The target was the bacterial ribonuclease VapC: MYLLDTDILIDIQRGHAPAIAWFASLPELPSVPGFVVMELIQDAQNKQKLRHTLKLVAPLTTIWPTEADLNRALSDFTAYHLSDSLGLLDALIGACAVGRGATLCTFNVKHYRVIPGLVMAQPYTR

The starting antibody Fv, numbered sequentially along each chain, was: VH: EVQLVESGGGLVQPGGSLRLSCAASGFKFSQFSMNWVRQAPGKGLEWVSWINPDGSETYYADSVKGRFTISRDNAKNSLSLQMNSLRDEDTAVYYCARQVIIGDFHLMMVWGQGTTVTVSS VL: DIQMTQSPSSVSASVGDRVTITCRASQGIDDNLAWYQQKPGKAPKFLIYAYNAKMSGVPSRFSGSGSGTDFTLTISSLQPEDFATYYCLQDYSFPWTFGGGTKVEIK

Computed backbone of the complex, before any changes:
């Protein structure tokens, strides 16, 4: 199961051809963390961009962390925030992927690599 | 590999009926909207019909509305087009196409090879 | 229904020529337009968005522009593999409608 980070969805929205080709070739629709959807909404500058974002994510399953995922995110954030600059949302998104046994599609490998058990993929050439 | 294969085309008399099928493989069919597009000999493309992933919504071109019915069987990975009251102008190659949504665009990125329907006395 | 008027209906061109194909919608469709390429005896292929999407699978010589009602597909330097028929499609509202097509032929 693929779980999409924010940077993948931004590449699709801006018309990045390798991202679109990869997404269009998928045999199964990926999922998206609810926090990623919220981050895209936060970046929408007007109602037209908001509608575009919502239309893009509407066919995708939105995934929310369980309480166990949140506790693991808290543990990872405590362990790696100061030592490795692990961000709050990165900890939450990573814990969601670990909890679901999902592969997180992202190019932000530097920040996520500290999260124990996280499987990542870079699905196209950026 | 994502594939679509149409079948069921043939020769039929005006007023007759045919049922086209589109077999889907290599993807989770139930997650995707599907389209029928046709092309009369020597003519351009015409969008015919659309169906959403669970089959709850359908739309038709005005030229076929009331005569054609799009349906899907997600358990069998099959798209169908029931064509009734066929006319000479329905003579065409019929393609099925898988839709992908990218932003606001509804893109037909995967197509079958088509099946030919000939309506002739 | 939204009518899509595509012009020219055909163009005779040589390798290396710049070819411009236009599509006009009977009402505003924002940027909800896509271009498809079809070679004889083959199924259509998605080519490009209305806006200029430089894709690795689509040669850089293809570009799209326009919004609202007037849209353009440009081939900056025609190649032998580009001789085909090109269609625009609006997906702004049902029923979706194709333009009439533009056949690009060798001179």
């Amino acid at each position: 199961m693929y779980l999409l980070d924010t940077d993948i969805l931004i590449d699709i929205q801006r018309g990045h051809a390798p991202a679109i080709a990869w997404f269009a070739s998928l045999p199964e629709l990926p999922s998206v963390p609810g926090f990623v959807v919220m981050e895209l909404i936060q970046d929408a500058q007007n109602k037209q961009k908001l509608r575009h974002t919502l239309k893009l994510v509407a066919p995708l399953t939105t995934i929310w962390p369980t309480e166990a995922d949140l506790n693991r995110a808290l543990s990872d954030f405590t362990a790696y925030h100061l030592s490795d600059s692990l961000g709050l949302l990165d900890a939450l998104i990573g814990a969601c992927a670990v909890g679901r046994g999902a592969t997180l599609c992202t190019f932000n490998v530097k920040h996520y690599r500290v999260i124990p058990g996280l499987v990542m993929a870079q699905p196209y050439t950026r | 590999e994502v594939q679509l294969v149409e079948s069921g085309g043939g020769l039929v008399q005006p007023g007759g009926s045919l049922r086209l099928s589109c077999a889907a493989s290599g993807f989770k069919f139930s997650q995707f909207s599907m389209n029928w597009v046709r092309q009369a000999p020597g003519k351009g493309l015409e969008w015919v019909s659309w169906i959403n992933p669970d089959g709850s919504e359908t739309y038709y071109a005005d030229s076929v509305k009331g005569r054609f019915t799009i349906s899907r069987d997600n358990a069998k990975n099959s798209l169908s087009l029931q064509m009734n009251s066929l006319r000479d102008e329905d003579t065409a190659v019929y393609y099925c196409a898988r839709q992908v949504i990218i932003g606001d665009f509804h893109l037909m990125m995967v197509w079958g090879q088509g099946t030919t329907v000939t309506v002739s006395s | 229904d939204i009518q899509m008027t595509q012009s020219p209906s055909s163009v005779s061109a040589s390798v290396g020529d710049r070819v411009t194909i236009t599509c006009r919608a009977s009402q505003g469709i924002d940027d909800n337009l896509a271009w498809y390429q079809q070679k004889p005896g083959k199924a259509p292929k998605f080519l490009i968005y209305a806006y200029n999407a430089k894709m690795s699978g689509v040669p850089s010589r293809f570009s799209g522009s326009g919004s609202g009602t007037d849209f353009t597909l440009t081939i900056s330097s025609l190649q032998p593999e580009d001789f085909a028929t090109y269609y625009c499609l609006q997906d702004y509202s049902f029923p979706w409608t194709f333009g009439g097509g533009t056949k690009v032929e060798i001179k």

All structures and binding effects described here were predicted by computation, and none was measured in a laboratory.

The first step was heavy R98I in CDR-H3, where the arginine hydrogen-bonded to the backbone of target A24 and L26. Basically, the mutation pushed predicted binding sharply downward, and the starting design remained the parent. The variant could not be placed on the target with confidence, so there were no new contacts to inspect. An isoleucine side chain cannot donate hydrogen bonds, and the likely cost was the loss of an anchor on the backbone where a target helix gave way to a loop.

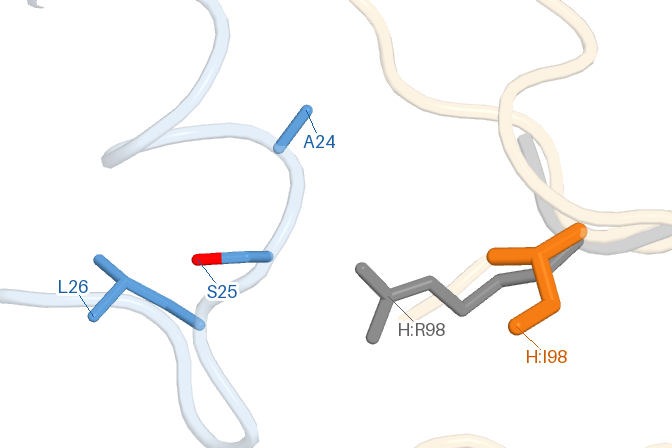
Heavy R98I is laid onto the parent's pose, with the old side chain in gray, the new one in orange and target A24, S25 and L26 in blue. In every panel, a dashed line is a polar contact in that particular model; a bond that most other predictions lack is treated as absent in the text.

The second step was heavy K28Y in CDR-H1. The lysine lay against target E28 and formed a salt bridge with it, while its backbone hydrogen-bonded to that of target P27. Per the model, the mutation probably lowered affinity a great deal, and it was dropped. No reliable pose emerged. Tyrosine could in principle have kept the backbone bond, so the missing positive charge opposite the glutamate was a plausible cause, perhaps compounded by the bulk of the ring.

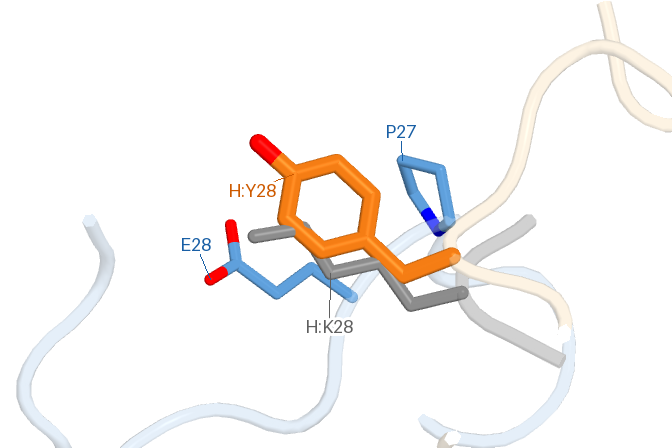
Heavy K28Y is shown beside target P27 and E28.

The third step combined heavy I102L and heavy H106D in CDR-H3 with light Y51F in CDR-L2. Heavy I102 rested on target I20, while the other two residues had no consistent contact. With these mutations introduced, binding was predicted to weaken, so the parent stayed. The modelled complex was too uncertain to read. Leucine branches differently from isoleucine and may have fitted the hydrophobic surface less well, but the added negative charge or the lost hydroxyl could also have been responsible.

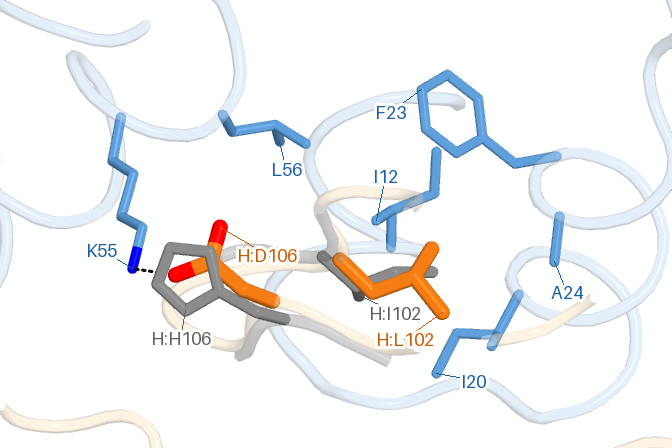
Heavy I102L and H106D are shown with target I12, I20, F23, A24, K55 and L56.

The fourth step was light A53R in CDR-L2, where the alanine only grazed target G15. The computed effect on binding was strongly favorable, and the variant became the parent. The arginine settled against G15, and contacts appeared elsewhere between heavy D104 and target K55 and between light M55 and target I20. Glycine leaves the backbone of a loop exposed, and a long side chain with a polar tip probably reached a surface that alanine could not. The other gains suggested that the Fv as a whole had seated more closely.

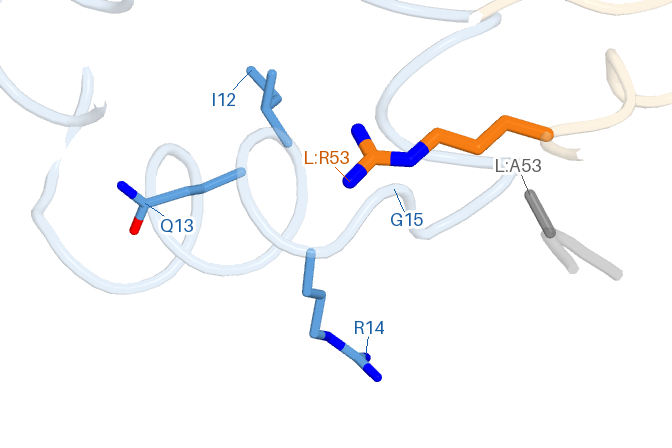
Light A53R is shown with target I12, Q13, R14 and G15.

The fifth step was heavy F32L in CDR-H1, where the parent's ring lay against target P27 and L29. The prediction was that this likely made the Fv a looser binder, and phenylalanine was retained. Leucine kept the contact with L29 but not with P27. Heavy R98 also lost its hydrogen bond to target L26, while heavy I102 picked up target I12. The broad aromatic ring probably covered this nonpolar part of the loop better than the smaller leucine did.

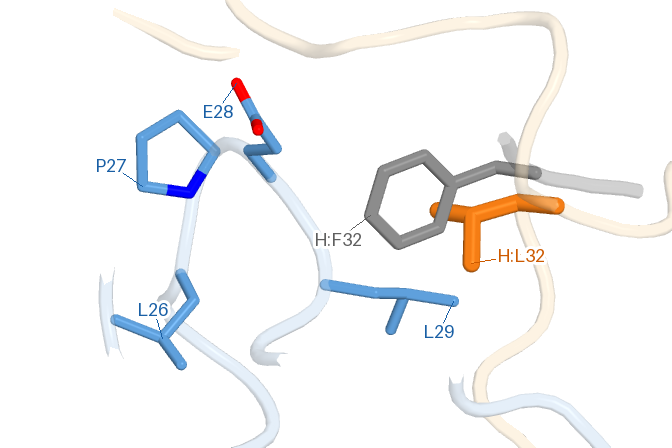
Heavy F32L is shown with target L26, P27, E28 and L29.

The sixth step was light Y49K, at a framework position where the tyrosine leaned on target I20. Once this mutation was in place, binding was expected to decrease relative to the parent, and it was not kept. The lysine found no lasting partner on the target, although heavy F32 gained a contact with target E28. A flexible, charged side chain was presumably a poor substitute for a ring covering a hydrophobic helix residue. The result also suggested that the useful binding surface extended beyond the CDRs.

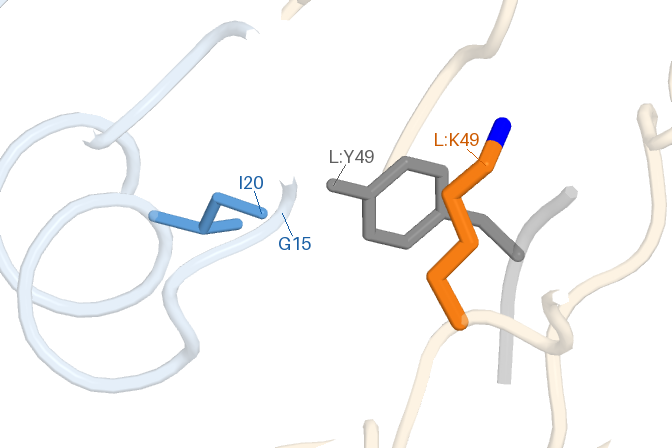
Light Y49K is shown near target G15 and I20.

The seventh step was heavy I101S in CDR-H3, where the isoleucine brushed target F23 and P59. In essence, the mutation moved predicted binding upward, and it joined light R53 in the new parent. The serine made only glancing contact with F23, and heavy D104 no longer rested on target K55, so the contacts did not explain the gain. One possibility was that a bulky hydrophobic residue buried too little here to be useful, and that a smaller, polar one let the loop sit more comfortably.

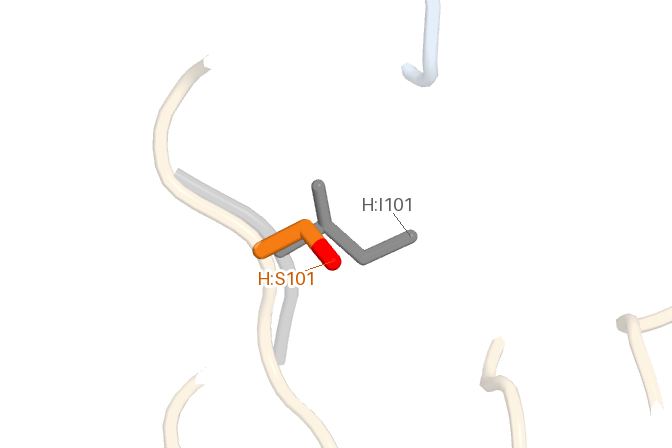
Heavy I101S is shown with no target residue close enough to be drawn.

The eighth step was light Y51A in CDR-L2, where the tyrosine had no persistent contact with the target. According to the model, the mutation probably left affinity about where it was, and the parent was unchanged. The alanine did not engage the target either. Since a whole aromatic ring could be removed with so little effect, this side chain seemed to contribute little to the interface.

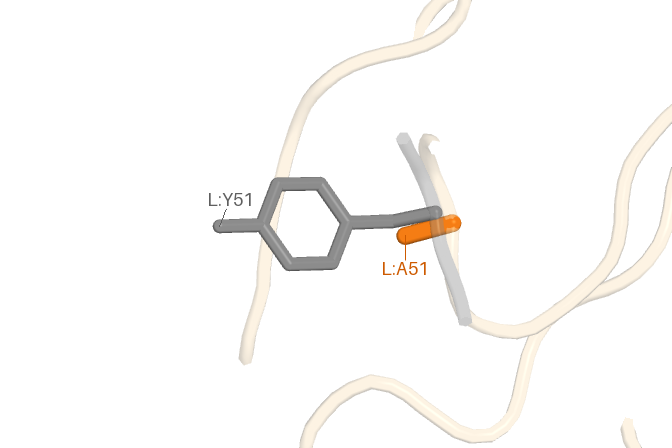
Light Y51A is shown without target residues, as none lies within drawing range.

The ninth step combined heavy F27L and Q31S in CDR-H1 with heavy I102F in CDR-H3. In the parent, F27 sat on target P27, Q31 touched target L29 and hydrogen-bonded to its backbone, and I102 lay against target I20 and F23. When all three were introduced, modelled binding weakened greatly, and the set was discarded. Heavy L27 still met P27, and heavy S31 still met L29 but without the hydrogen bond. Heavy F102 added target I12 to its neighbors, while heavy F32 and D104 gained target E28 and K55, respectively. The lost bond, the smaller residue at heavy 27 or crowding at heavy 102 could each have outweighed those additions.

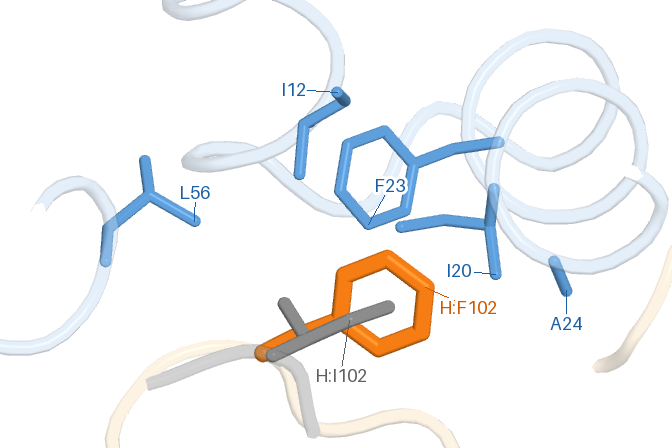
Heavy I102F is shown with target I12, I20, F23, A24 and L56.

The tenth step brought together heavy F27N, heavy R98M and light R53L. Heavy F27 covered target P27, and heavy R98 bonded to the backbone of target A24 and L26. In this parent, light R53 both lay on target G15 and hydrogen-bonded to the backbone of target Q13. The combination was predicted to be highly unfavorable for binding and was not carried forward. It gave no trustworthy pose. Replacing both arginines with nonpolar residues probably removed backbone anchors on two parts of the target. That agreed with the first step, although the share of each mutation was unknown.

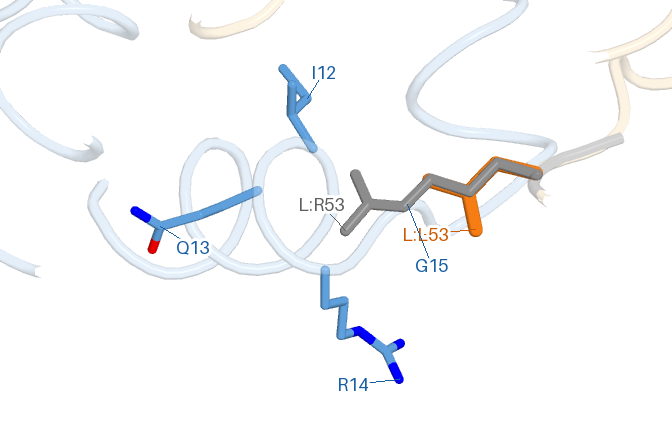
Light R53L is laid onto the parent's pose beside target I12, Q13, R14 and G15.

The eleventh step was heavy F27Y, again at the CDR-H1 ring that covered target P27. In the prediction, this likely made the binder neither tighter nor looser, so the parent stood. Tyrosine kept the contact, and heavy D104 regained target K55. Aromatic faces pair well with proline, and the added hydroxyl apparently neither helped nor disturbed that arrangement.

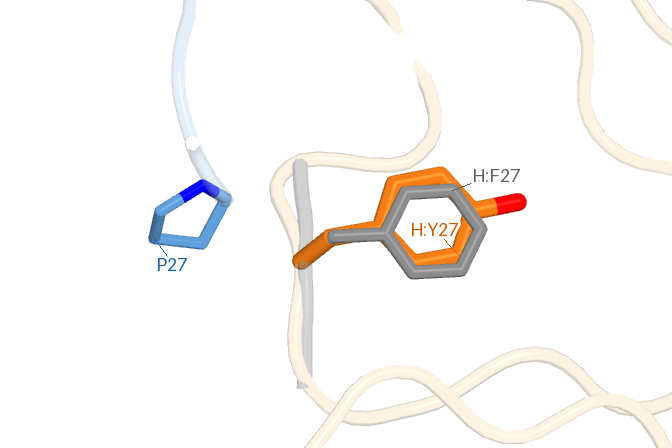
Heavy F27Y is shown beside target P27.

The twelfth step combined heavy F32L, heavy G103T and light Y49D. Heavy F32 rested on target L29, heavy G103 in CDR-H3 skimmed target K55 and L56, and light Y49 rested on target I20. With this variant, binding was expected to fall far below that of the parent, which was retained. Its placement on the target was uncertain. Heavy F32L had already been unfavorable alone, and aspartate at light 49, like lysine, put a charge where a ring had covered I20. Threonine may also have crowded or strained CDR-H3, but that mutation was never tested separately.

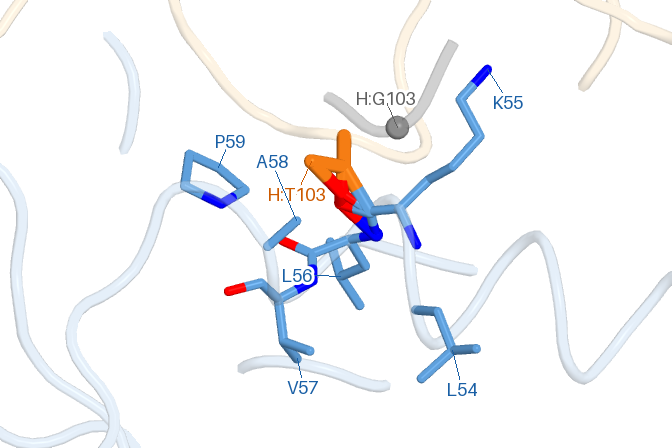
Heavy G103T is shown with the target stretch from L54 to P59.

The thirteenth step combined heavy S101T and F105Y in CDR-H3 with light D30S in CDR-L1. Heavy S101 just reached target F23, and the other two had no regular contact. Overall, these mutations pushed computed binding upward, and all three passed into the new parent. Heavy T101 lightly touched target F23 and P59, heavy Y105 and light S30 still lacked stable contacts, and heavy R98 lost its bond to target L26. These changes offered no clear explanation, and no single mutation could be credited. Threonine did keep heavy 101 fairly small and polar, consistent with the seventh step.

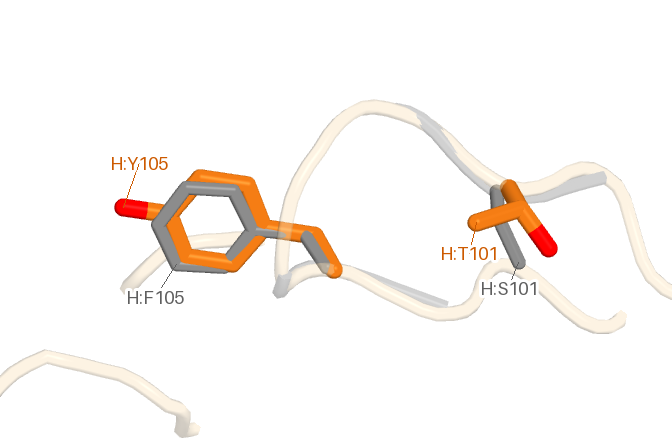
Heavy S101T and F105Y are shown with no target residue near enough to be drawn.

The fourteenth step was heavy I102W, at the CDR-H3 isoleucine that lay against target I20 and F23. Per the model, it probably reduced affinity severely, and it was rejected. Tryptophan kept both contacts and extended to target I12 and L56, while heavy R98 recovered its bond to target L26 and heavy D104 met target K55 again. A wider set of contacts therefore did not mean a better design. The large ring may have been accommodated only with strain. Variants carrying leucine or phenylalanine here had also fared worse, though alongside other mutations, which hinted that the site preferred the particular shape of isoleucine.

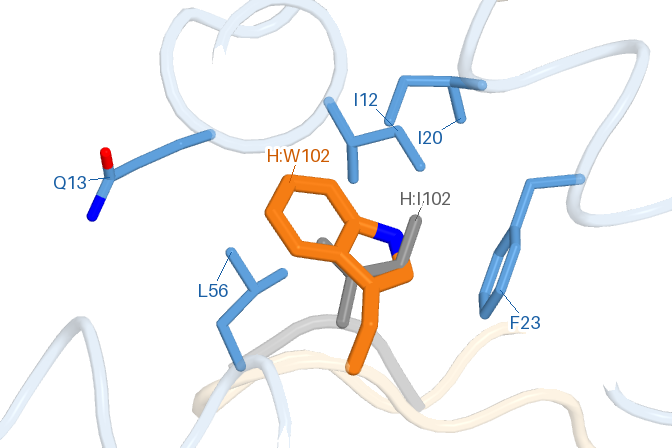
Heavy I102W is shown with target I12, Q13, I20, F23 and L56.

The best design of the series came from the thirteenth step and was predicted to bind far better than the start. It differed from the starting design by light A53R, light D30S, heavy I101T (by way of serine) and heavy F105Y, and its interface was modelled with confidence.

Its sequence was: VH: EVQLVESGGGLVQPGGSLRLSCAASGFKFSQFSMNWVRQAPGKGLEWVSWINPDGSETYYADSVKGRFTISRDNAKNSLSLQMNSLRDEDTAVYYCARQVTIGDYHLMMVWGQGTTVTVSS VL: DIQMTQSPSSVSASVGDRVTITCRASQGISDNLAWYQQKPGKAPKFLIYAYNRKMSGVPSRFSGSGSGTDFTLTISSLQPEDFATYYCLQDYSFPWTFGGGTKVEIK

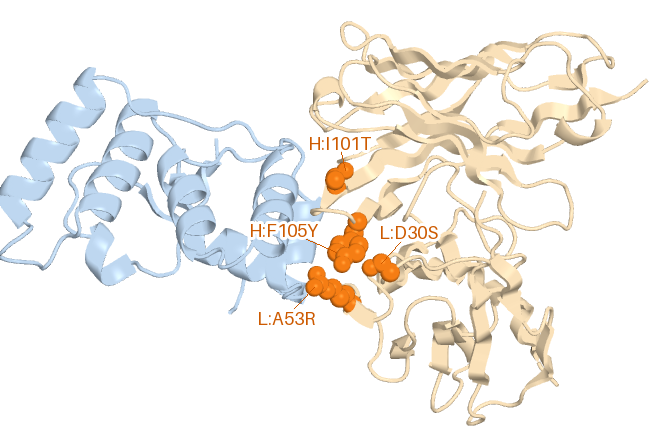
The whole final complex is shown with the target in pale blue, the binder in pale orange and the side chains that differ from the start as orange spheres.

Taken together, the predictions favored a binder that held three neighboring parts of VapC. Along the target loop from L26 to L29, they favored phenylalanine or tyrosine at heavy 27 over P27, a positive lysine at heavy 28 opposite E28, and phenylalanine at heavy 32 against L29, whose backbone was also bonded by heavy Q31. On the helix bearing target I20, F23 and A24, they favored hydrophobic cover from heavy I102 and light Y49, with heavy R98 bonding to the A24 backbone. At target Q13 and G15, they favored arginine at light 53, which gave the largest gain in the series. Heavy V100, heavy M109 and light M55 completed the cover on the helix, and heavy D104 formed a salt bridge with target R51 in the final model, but none of these was mutated.

At the margins, the predictions preferred a small polar residue at heavy 101 and tolerated alanine at light 51. They argued against replacing the interface arginines with nonpolar residues, removing the charge at heavy 28, shrinking heavy 32, placing a charge at light 49 or enlarging heavy 102, even when the larger side chain touched more of the target.